# A helical minibinder against a polymerase beta nucleotidyltransferase domain

The starting design is an 89-residue minibinder that rests three of its helices against the target, a polymerase beta nucleotidyltransferase domain-containing protein from the FCB group.

Target sequence: MNEIDQIIKNYDPEKVILFGSRVKSNSKEDSDYDFLIIKDTKTRRLNRREEALEGIYLKVPIDLLILTPEEIEYLKKMKSEFLKEILDEGVVVYEKR

Starting design: SRLKKELFELARKVAKMLEKEKKKGRLTKRNKEMLKDLQKFLRENSAEGVTKEEMLYAFTLLFMLLPVIKKLSPERADKYDELADRFNQ

Modelled complex:
Amino acid sequence: MNEIDQIIKNYDPEKVILFGSRVKSNSKEDSDYDFLIIKDTKTRRLNRREEALEGIYLKVPIDLLILTPEEIEYLKKMKSEFLKEILDEGVVVYEKR
Amino acid sequence: SRLKKELFELARKVAKMLEKEKKKGRLTKRNKEMLKDLQKFLRENSAEGVTKEEMLYAFTLLFMLLPVIKKLSPERADKYDELADRFNQ
């Protein structure tokens, strides 16, 4: 989708994964897009969405979950069921390099 | 220590609130999975013994739940913001 491509260009994240209802089959009507963005940033969690969307106008509802590599590493170490689901069923839509 | 106790108090209140919504069939699959993670964290840890890394994990879990927390309890979402600011100082 065009908005996520703009975010990737402007924000330069490490990795972007599409997850949630839009991954599996036809999305339900008016379903949000759910993206996990892995970004090495020092920005506080509460400010990361605004940072990622700087200069971007959203035409559809997008849920951005923006976590640092350190936060991801700890979620893996603690065996988060939520992160496991994203990694098992999500679609990598961008990875830097 | 005071931040640790307040974090656990918030986490317990959030877990209780979301368990009630789960029993009513009002949680998405995503939120049920995050609730499981939060409940496991609360069973395995105490405010007295929690490390900084474990606090980071708890703040991350609550952050991921924040949209549903805001919808159900703006007060608890405000408390999250306050605690998160104190943690990052």

Binder helix 2 covers the target's Phe82 and the polar residues around it. Helix 3 lies across a largely hydrophobic surface that includes the target's Leu65, Leu67, Tyr74, Leu75 and Met78, and helix 4 reaches its Arg44 and Leu46. All structures and binding effects here are inferred by computation, not observed. Each step edits the running best, initially the starting design, and is compared with it.

## Helix 2 over the target's Phe82

The first step puts tyrosine in place of both Met34 and Asp37, and the modelled interaction gets much weaker. The binder's Met34 rests on target Phe82, while its Asp37 hydrogen-bonds to target Ser80 and the backbone of Glu81 and Phe82. The variant cannot be placed reliably. Two large rings may crowd this patch, but their effects are not separated.

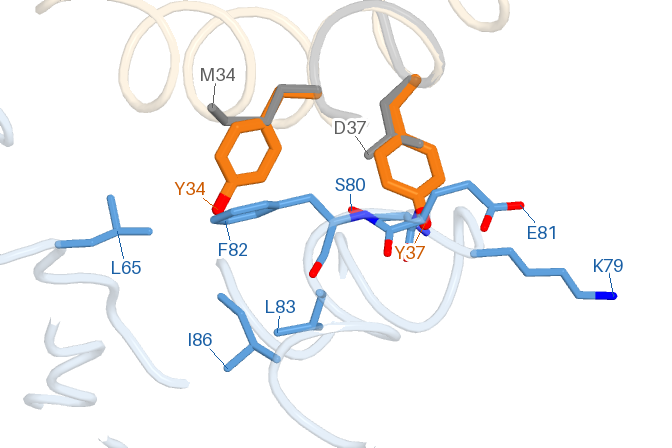
Tyrosine in place of Met34 and Asp37, laid onto the earlier pose near target Ser80, Glu81 and Phe82, with old side chains gray, new ones orange and target residues blue. Dashes in these pictures mark polar contacts in a single prediction; some don't hold up in repeat predictions, and the text doesn't count them.

With phenylalanine in place of Met34 alone, the predicted effect is strongly negative. Again no dependable pose emerges. A rigid ring probably cannot fit where flexible methionine meets target Phe82.

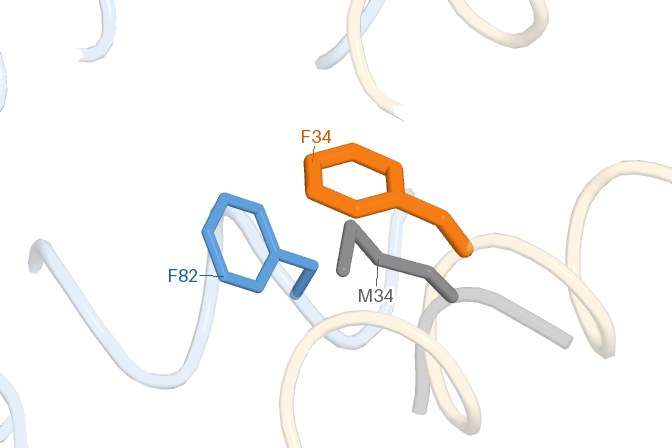
Phenylalanine in place of Met34, beside target Phe82.

## Along helices 3 and 4

Asparagine in place of Glu53 weakens the modelled interaction. The glutamate, on helix 3, lies against target Tyr74. A shorter, neutral side chain may lose reach or useful charge, though the variant's pose is too uncertain to tell.

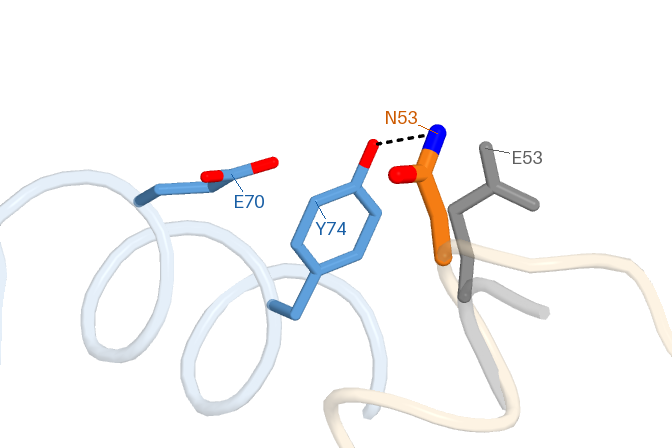
Asparagine in place of Glu53, near target Glu70 and Tyr74.

Tryptophan in place of Asp85, on helix 4, has an essentially neutral predicted effect. A salt bridge with target Arg44 becomes a glancing contact, and binder Thr60 leaves target Leu67. That bridge seems dispensable here, but the edit gains nothing and is not kept.

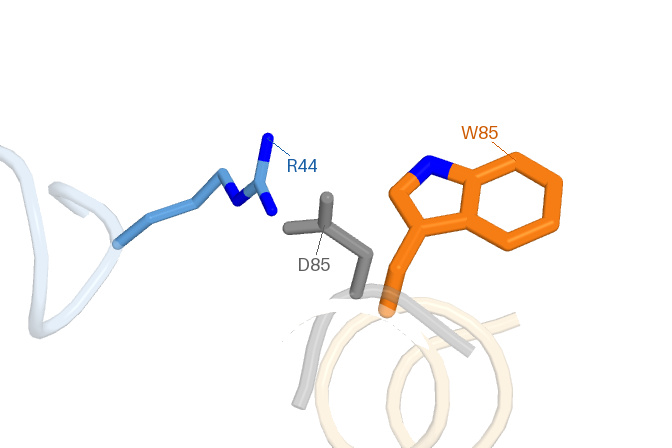
Tryptophan in place of Asp85, beside target Arg44.

When tryptophan goes in place of Tyr57, the modelled interaction gets weaker. The tyrosine extends from helix 3 onto target Leu75 and Met78. The wider indole may fit that space poorly, although its contacts cannot be assigned with confidence.

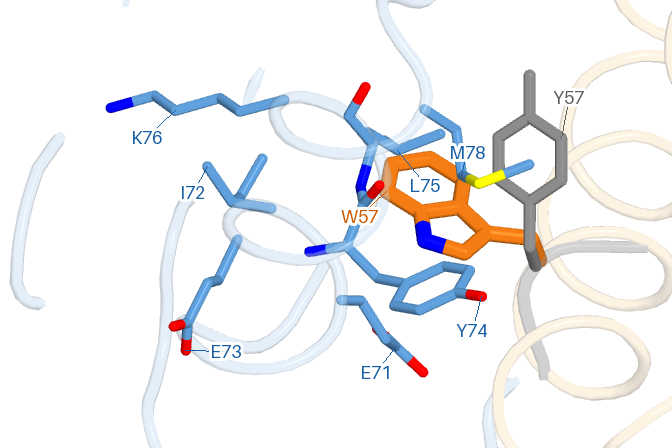
Tryptophan in place of Tyr57, laid onto the earlier pose near target Tyr74, Leu75 and Met78.

The predicted effect of tryptophan in place of Glu53 is negative. An aromatic partner for target Tyr74 is chemically plausible, yet no trustworthy pose results. Both replacements tried here remove a flexible acidic side chain, which suggests that its charge or shape matters.

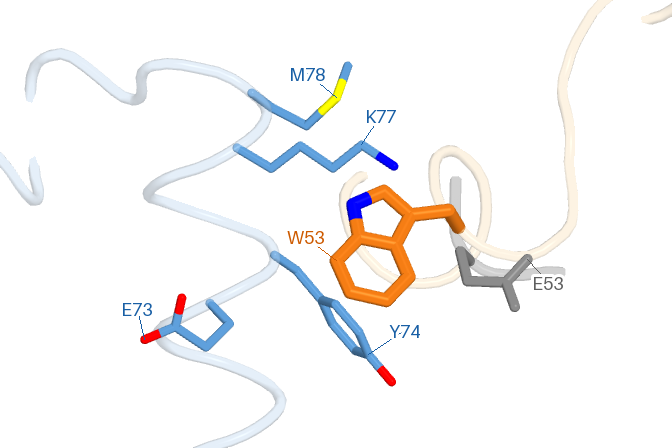
Tryptophan in place of Glu53, near target Tyr74, Lys77 and Met78.

Glutamate in place of Asp81 leaves the modelled interaction about the same. Either acid on helix 4 leans on target Leu46, so the extra methylene apparently adds little. Binder Phe63 also picks up that leucine, while binder Thr60 loses target Leu67.

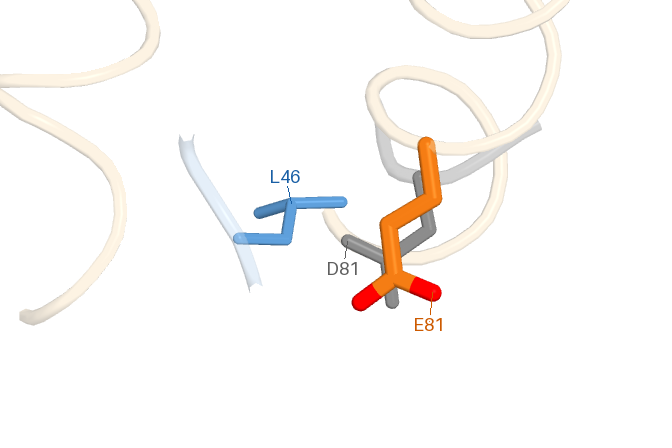
Glutamate in place of Asp81, beside target Leu46.

With tryptophan in place of both Asp85 and Asn88, the modelled interaction weakens. Before the edits, these helix 4 residues respectively pair with target Arg44 and graze target Arg45; afterwards the pose is unclear. Since the edit at 85 is neutral alone, the second tryptophan, or the bulk of the two together, is the likely cause.

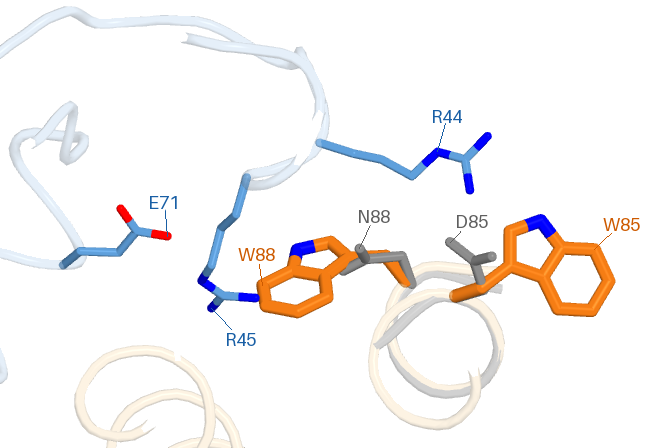
Tryptophan in place of Asp85 and Asn88, laid onto the earlier pose near target Arg44, Arg45 and Glu71.

## Around the target's Asp34 and Arg45

The next step combines asparagine in place of Arg30 with glycine in place of Phe63, and the modelled interaction gets much stronger. On helix 2, the arginine forms salt bridges with target Asp34 and Asp63 and lies against target Phe19 and Phe82. Asparagine retains the Phe82 contact and hydrogen-bonds to Asp34. On helix 3, the phenylalanine covers target Arg45 and Leu67, whereas glycine hardly reaches Arg45.

Other contacts shift too. Binder Tyr57, Thr60 and Met64 gain target Ser80, Glu71 and Leu67 respectively, while binder Asp37, Leu56 and Thr60 lose packing against target Glu81, Glu70 and Leu67. Removing bulk may let the helices settle better, though neither edit can be credited alone. Both are carried into the new running best.

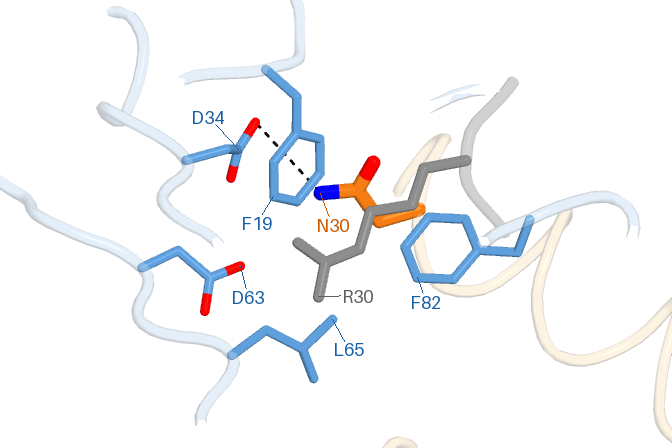
Asparagine in place of Arg30, among target Phe19, Asp34, Asp63 and Phe82.

Histidine in place of the new Asn30 has a negative predicted effect. Its ring touches target Phe19 and Phe82 but lacks the hydrogen bond to target Asp34. Among other shifts, binder Tyr57 loses target Ser80. A polar link at position 30 appears to be worth more than added packing.

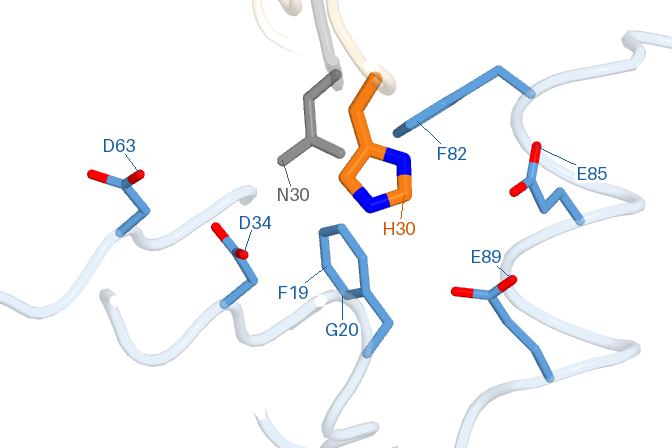
Histidine in place of Asn30, among target Phe19, Asp34, Asp63 and Phe82.

Phenylalanine in place of Tyr80 makes little difference to the modelled interaction. In the running best, this helix 4 tyrosine hydrogen-bonds to target Arg45, which phenylalanine only brushes. The bond seems to contribute little, perhaps because water competes for it.

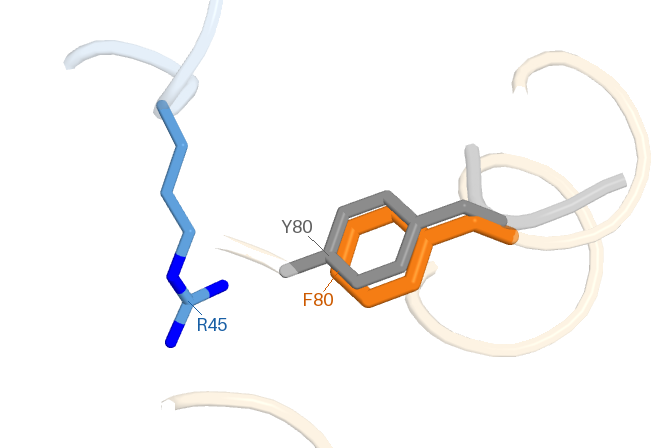
Phenylalanine in place of Tyr80, beside target Arg45.

## The contact face of helix 2

Glutamate in place of Asp37, together with valine in place of Thr60, makes the modelled interaction weaker. Glutamate preserves the hydrogen bonds to target Ser80 and the neighbouring backbone, and valine, on helix 3, still meets target Glu71 and Leu75. Binder Glu54 and Tyr57 lose target Met78 and Ser80 respectively, but other contacts form. The contacts neither explain the result clearly nor single out one edit.

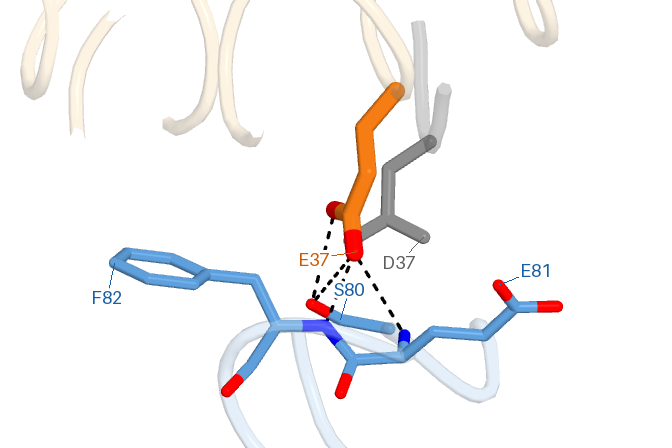
Glutamate in place of Asp37, beside target Ser80, Glu81 and Phe82.

For valine in place of Glu33, the predicted effect is positive. The glutamate touches target Phe82 but holds its negative charge close to target Glu85. Valine nestles against target Glu81, Phe82 and Glu85, and binder Asp37 regains its packing with Glu81. Relief of repulsion and a compact nonpolar fit probably both help. Val33 joins the running best.

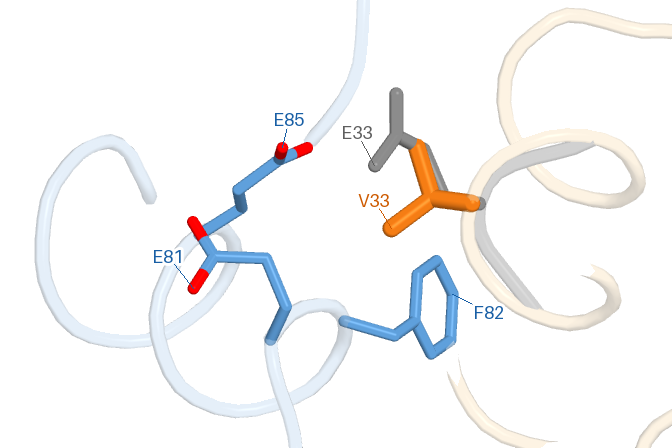
Valine in place of Glu33, against target Glu81, Phe82 and Glu85.

The modelled interaction holds roughly steady with glutamine in place of Met34. Both side chains lie on target Phe82, although binder Met64 loses target Leu75. Set beside the aromatic replacements, this suggests that a slim, flexible shape matters more here than strict hydrophobicity. Methionine stays.

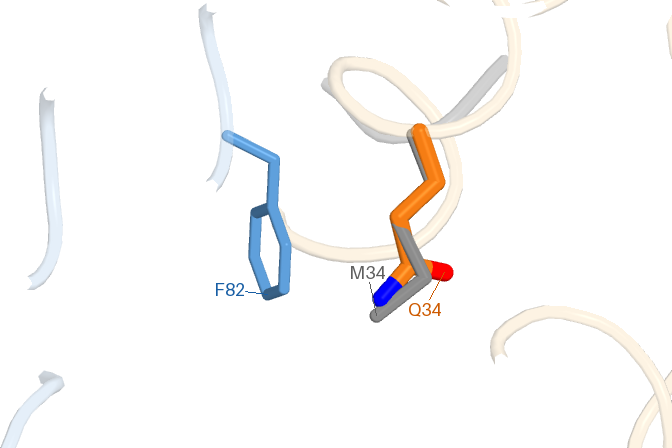
Glutamine in place of Met34, beside target Phe82.

Lysine in place of Asn30 has no appreciable predicted effect. It keeps contact with target Phe82 and forms salt bridges with target Asp34 and Asp63. The cost of desolvating and ordering a long charged chain may offset the attraction, and asparagine is retained.

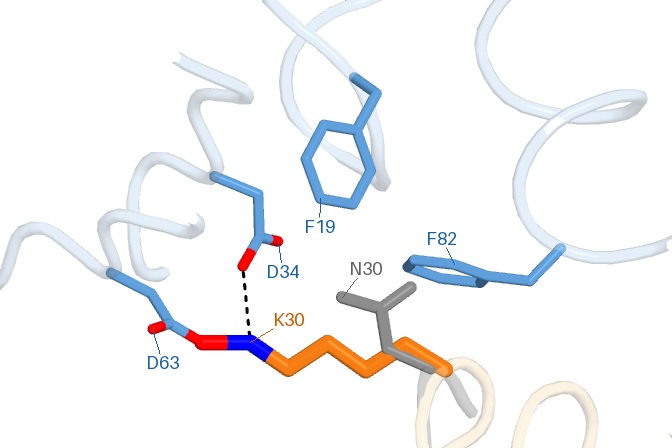
Lysine in place of Asn30, among target Phe19, Asp34, Asp63 and Phe82.

## Helix 3 and neighbouring helix 2

With alanine in place of Leu56, the modelled interaction gets stronger. Alanine touches target Tyr74 as leucine does, while binder Tyr57 now reaches that ring too and binder Glu53 gains target Lys77. The smaller side chain plausibly lets this part of helix 3 sit closer. Ala56 is carried forward.

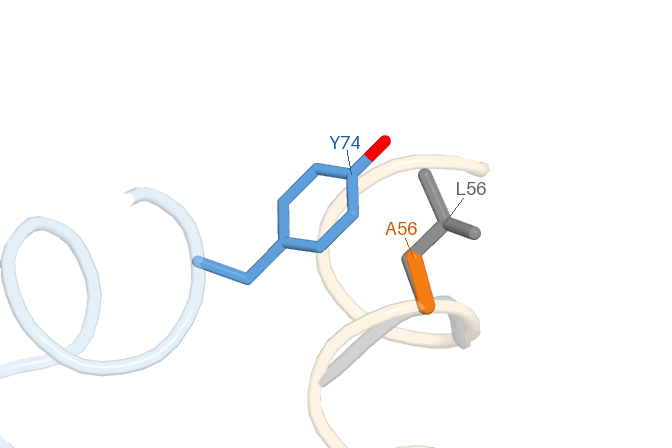
Alanine in place of Leu56, beside target Tyr74.

Arginine in place of Lys29 and tyrosine in place of Leu66 together leave the modelled interaction much as it is. Arginine turns a marginal contact with target Glu85 into a salt bridge, but approaches the like-charged target Lys24. Tyrosine keeps target Leu46 and gives up Arg45, and binder Glu53 loses its packing against target Lys77. Gains and losses may cancel, and neither edit is kept.

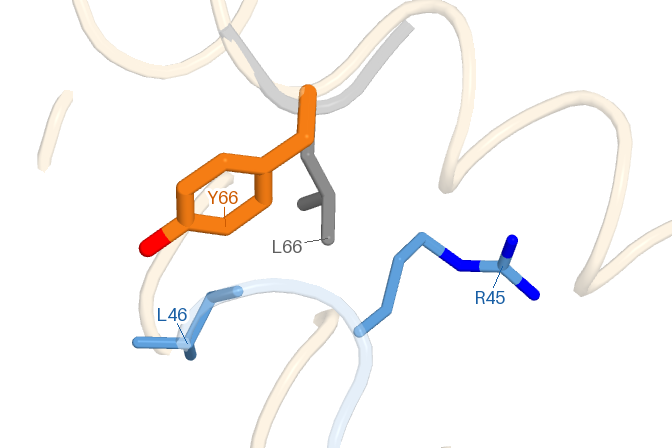
Tyrosine in place of Leu66, near target Arg45 and Leu46.

Histidine in place of Asp37, with serine in place of Phe59, has a strongly negative predicted effect. Serine hydrogen-bonds to target Arg45, which the phenylalanine only skims. Histidine still touches target Glu81 but loses the hydrogen bonds to Ser80 and the adjoining backbone, and binder Val33 parts from target Glu81 and Glu85. Loss of the aspartate's network is the likeliest cause, although the edits are not tested apart.

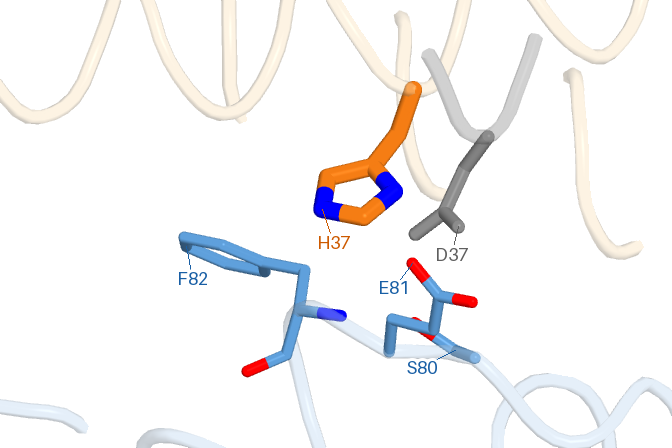
Histidine in place of Asp37, beside target Ser80, Glu81 and Phe82.

## The interface as a whole

The best design overall carries Asn30, Val33, Ala56 and Gly63. Its modelled interaction is much stronger than that of the starting design, and its interface is predicted with confidence.

Final design: SRLKKELFELARKVAKMLEKEKKKGRLTKNNKVMLKDLQKFLRENSAEGVTKEEMAYAFTLLGMLLPVIKKLSPERADKYDELADRFNQ

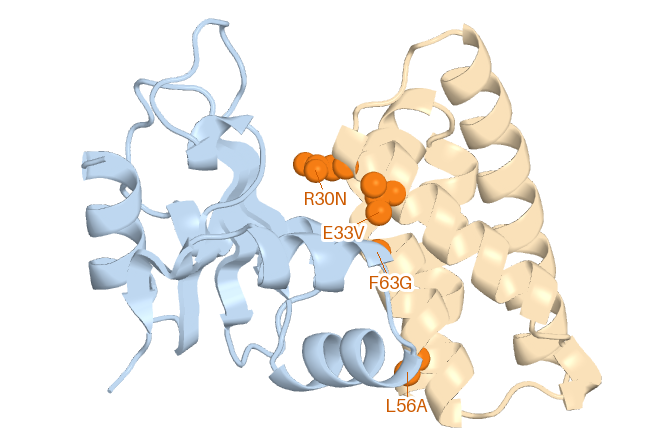
The final complex, with the target pale blue, the binder pale orange and side chains that differ from the start shown as orange spheres.

On helix 2, the predictions favor a close fit around target Phe82. Binder position 30 suits a hydrogen-bond donor for target Asp34, either asparagine or lysine. Position 33 suits a compact nonpolar residue, and position 34 a flexible one such as methionine or glutamine. Aspartate at 37 appears to anchor the helix to target Ser80 and the nearby backbone, though all evidence from replacing it involves paired edits.

On helix 3, they favor keeping Glu53, which finally forms a salt bridge with target Lys77, and Tyr57, which shares the hydrophobic surface with binder Thr60 and the untested Met64. A small residue is preferred at 56, as is glycine at 63 when introduced with Asn30. Helix 4 tolerates the single edits tried at 80, 81 and 85 without gaining from them.

The predictions argue against aromatic rings at binder position 34, histidine at 30, an acid at 33, and tryptophan at 53, at 57, or at 85 and 88 together. Overall, they favor modest side chains that preserve the central hydrogen bonds and leave the helices room to lie against the target.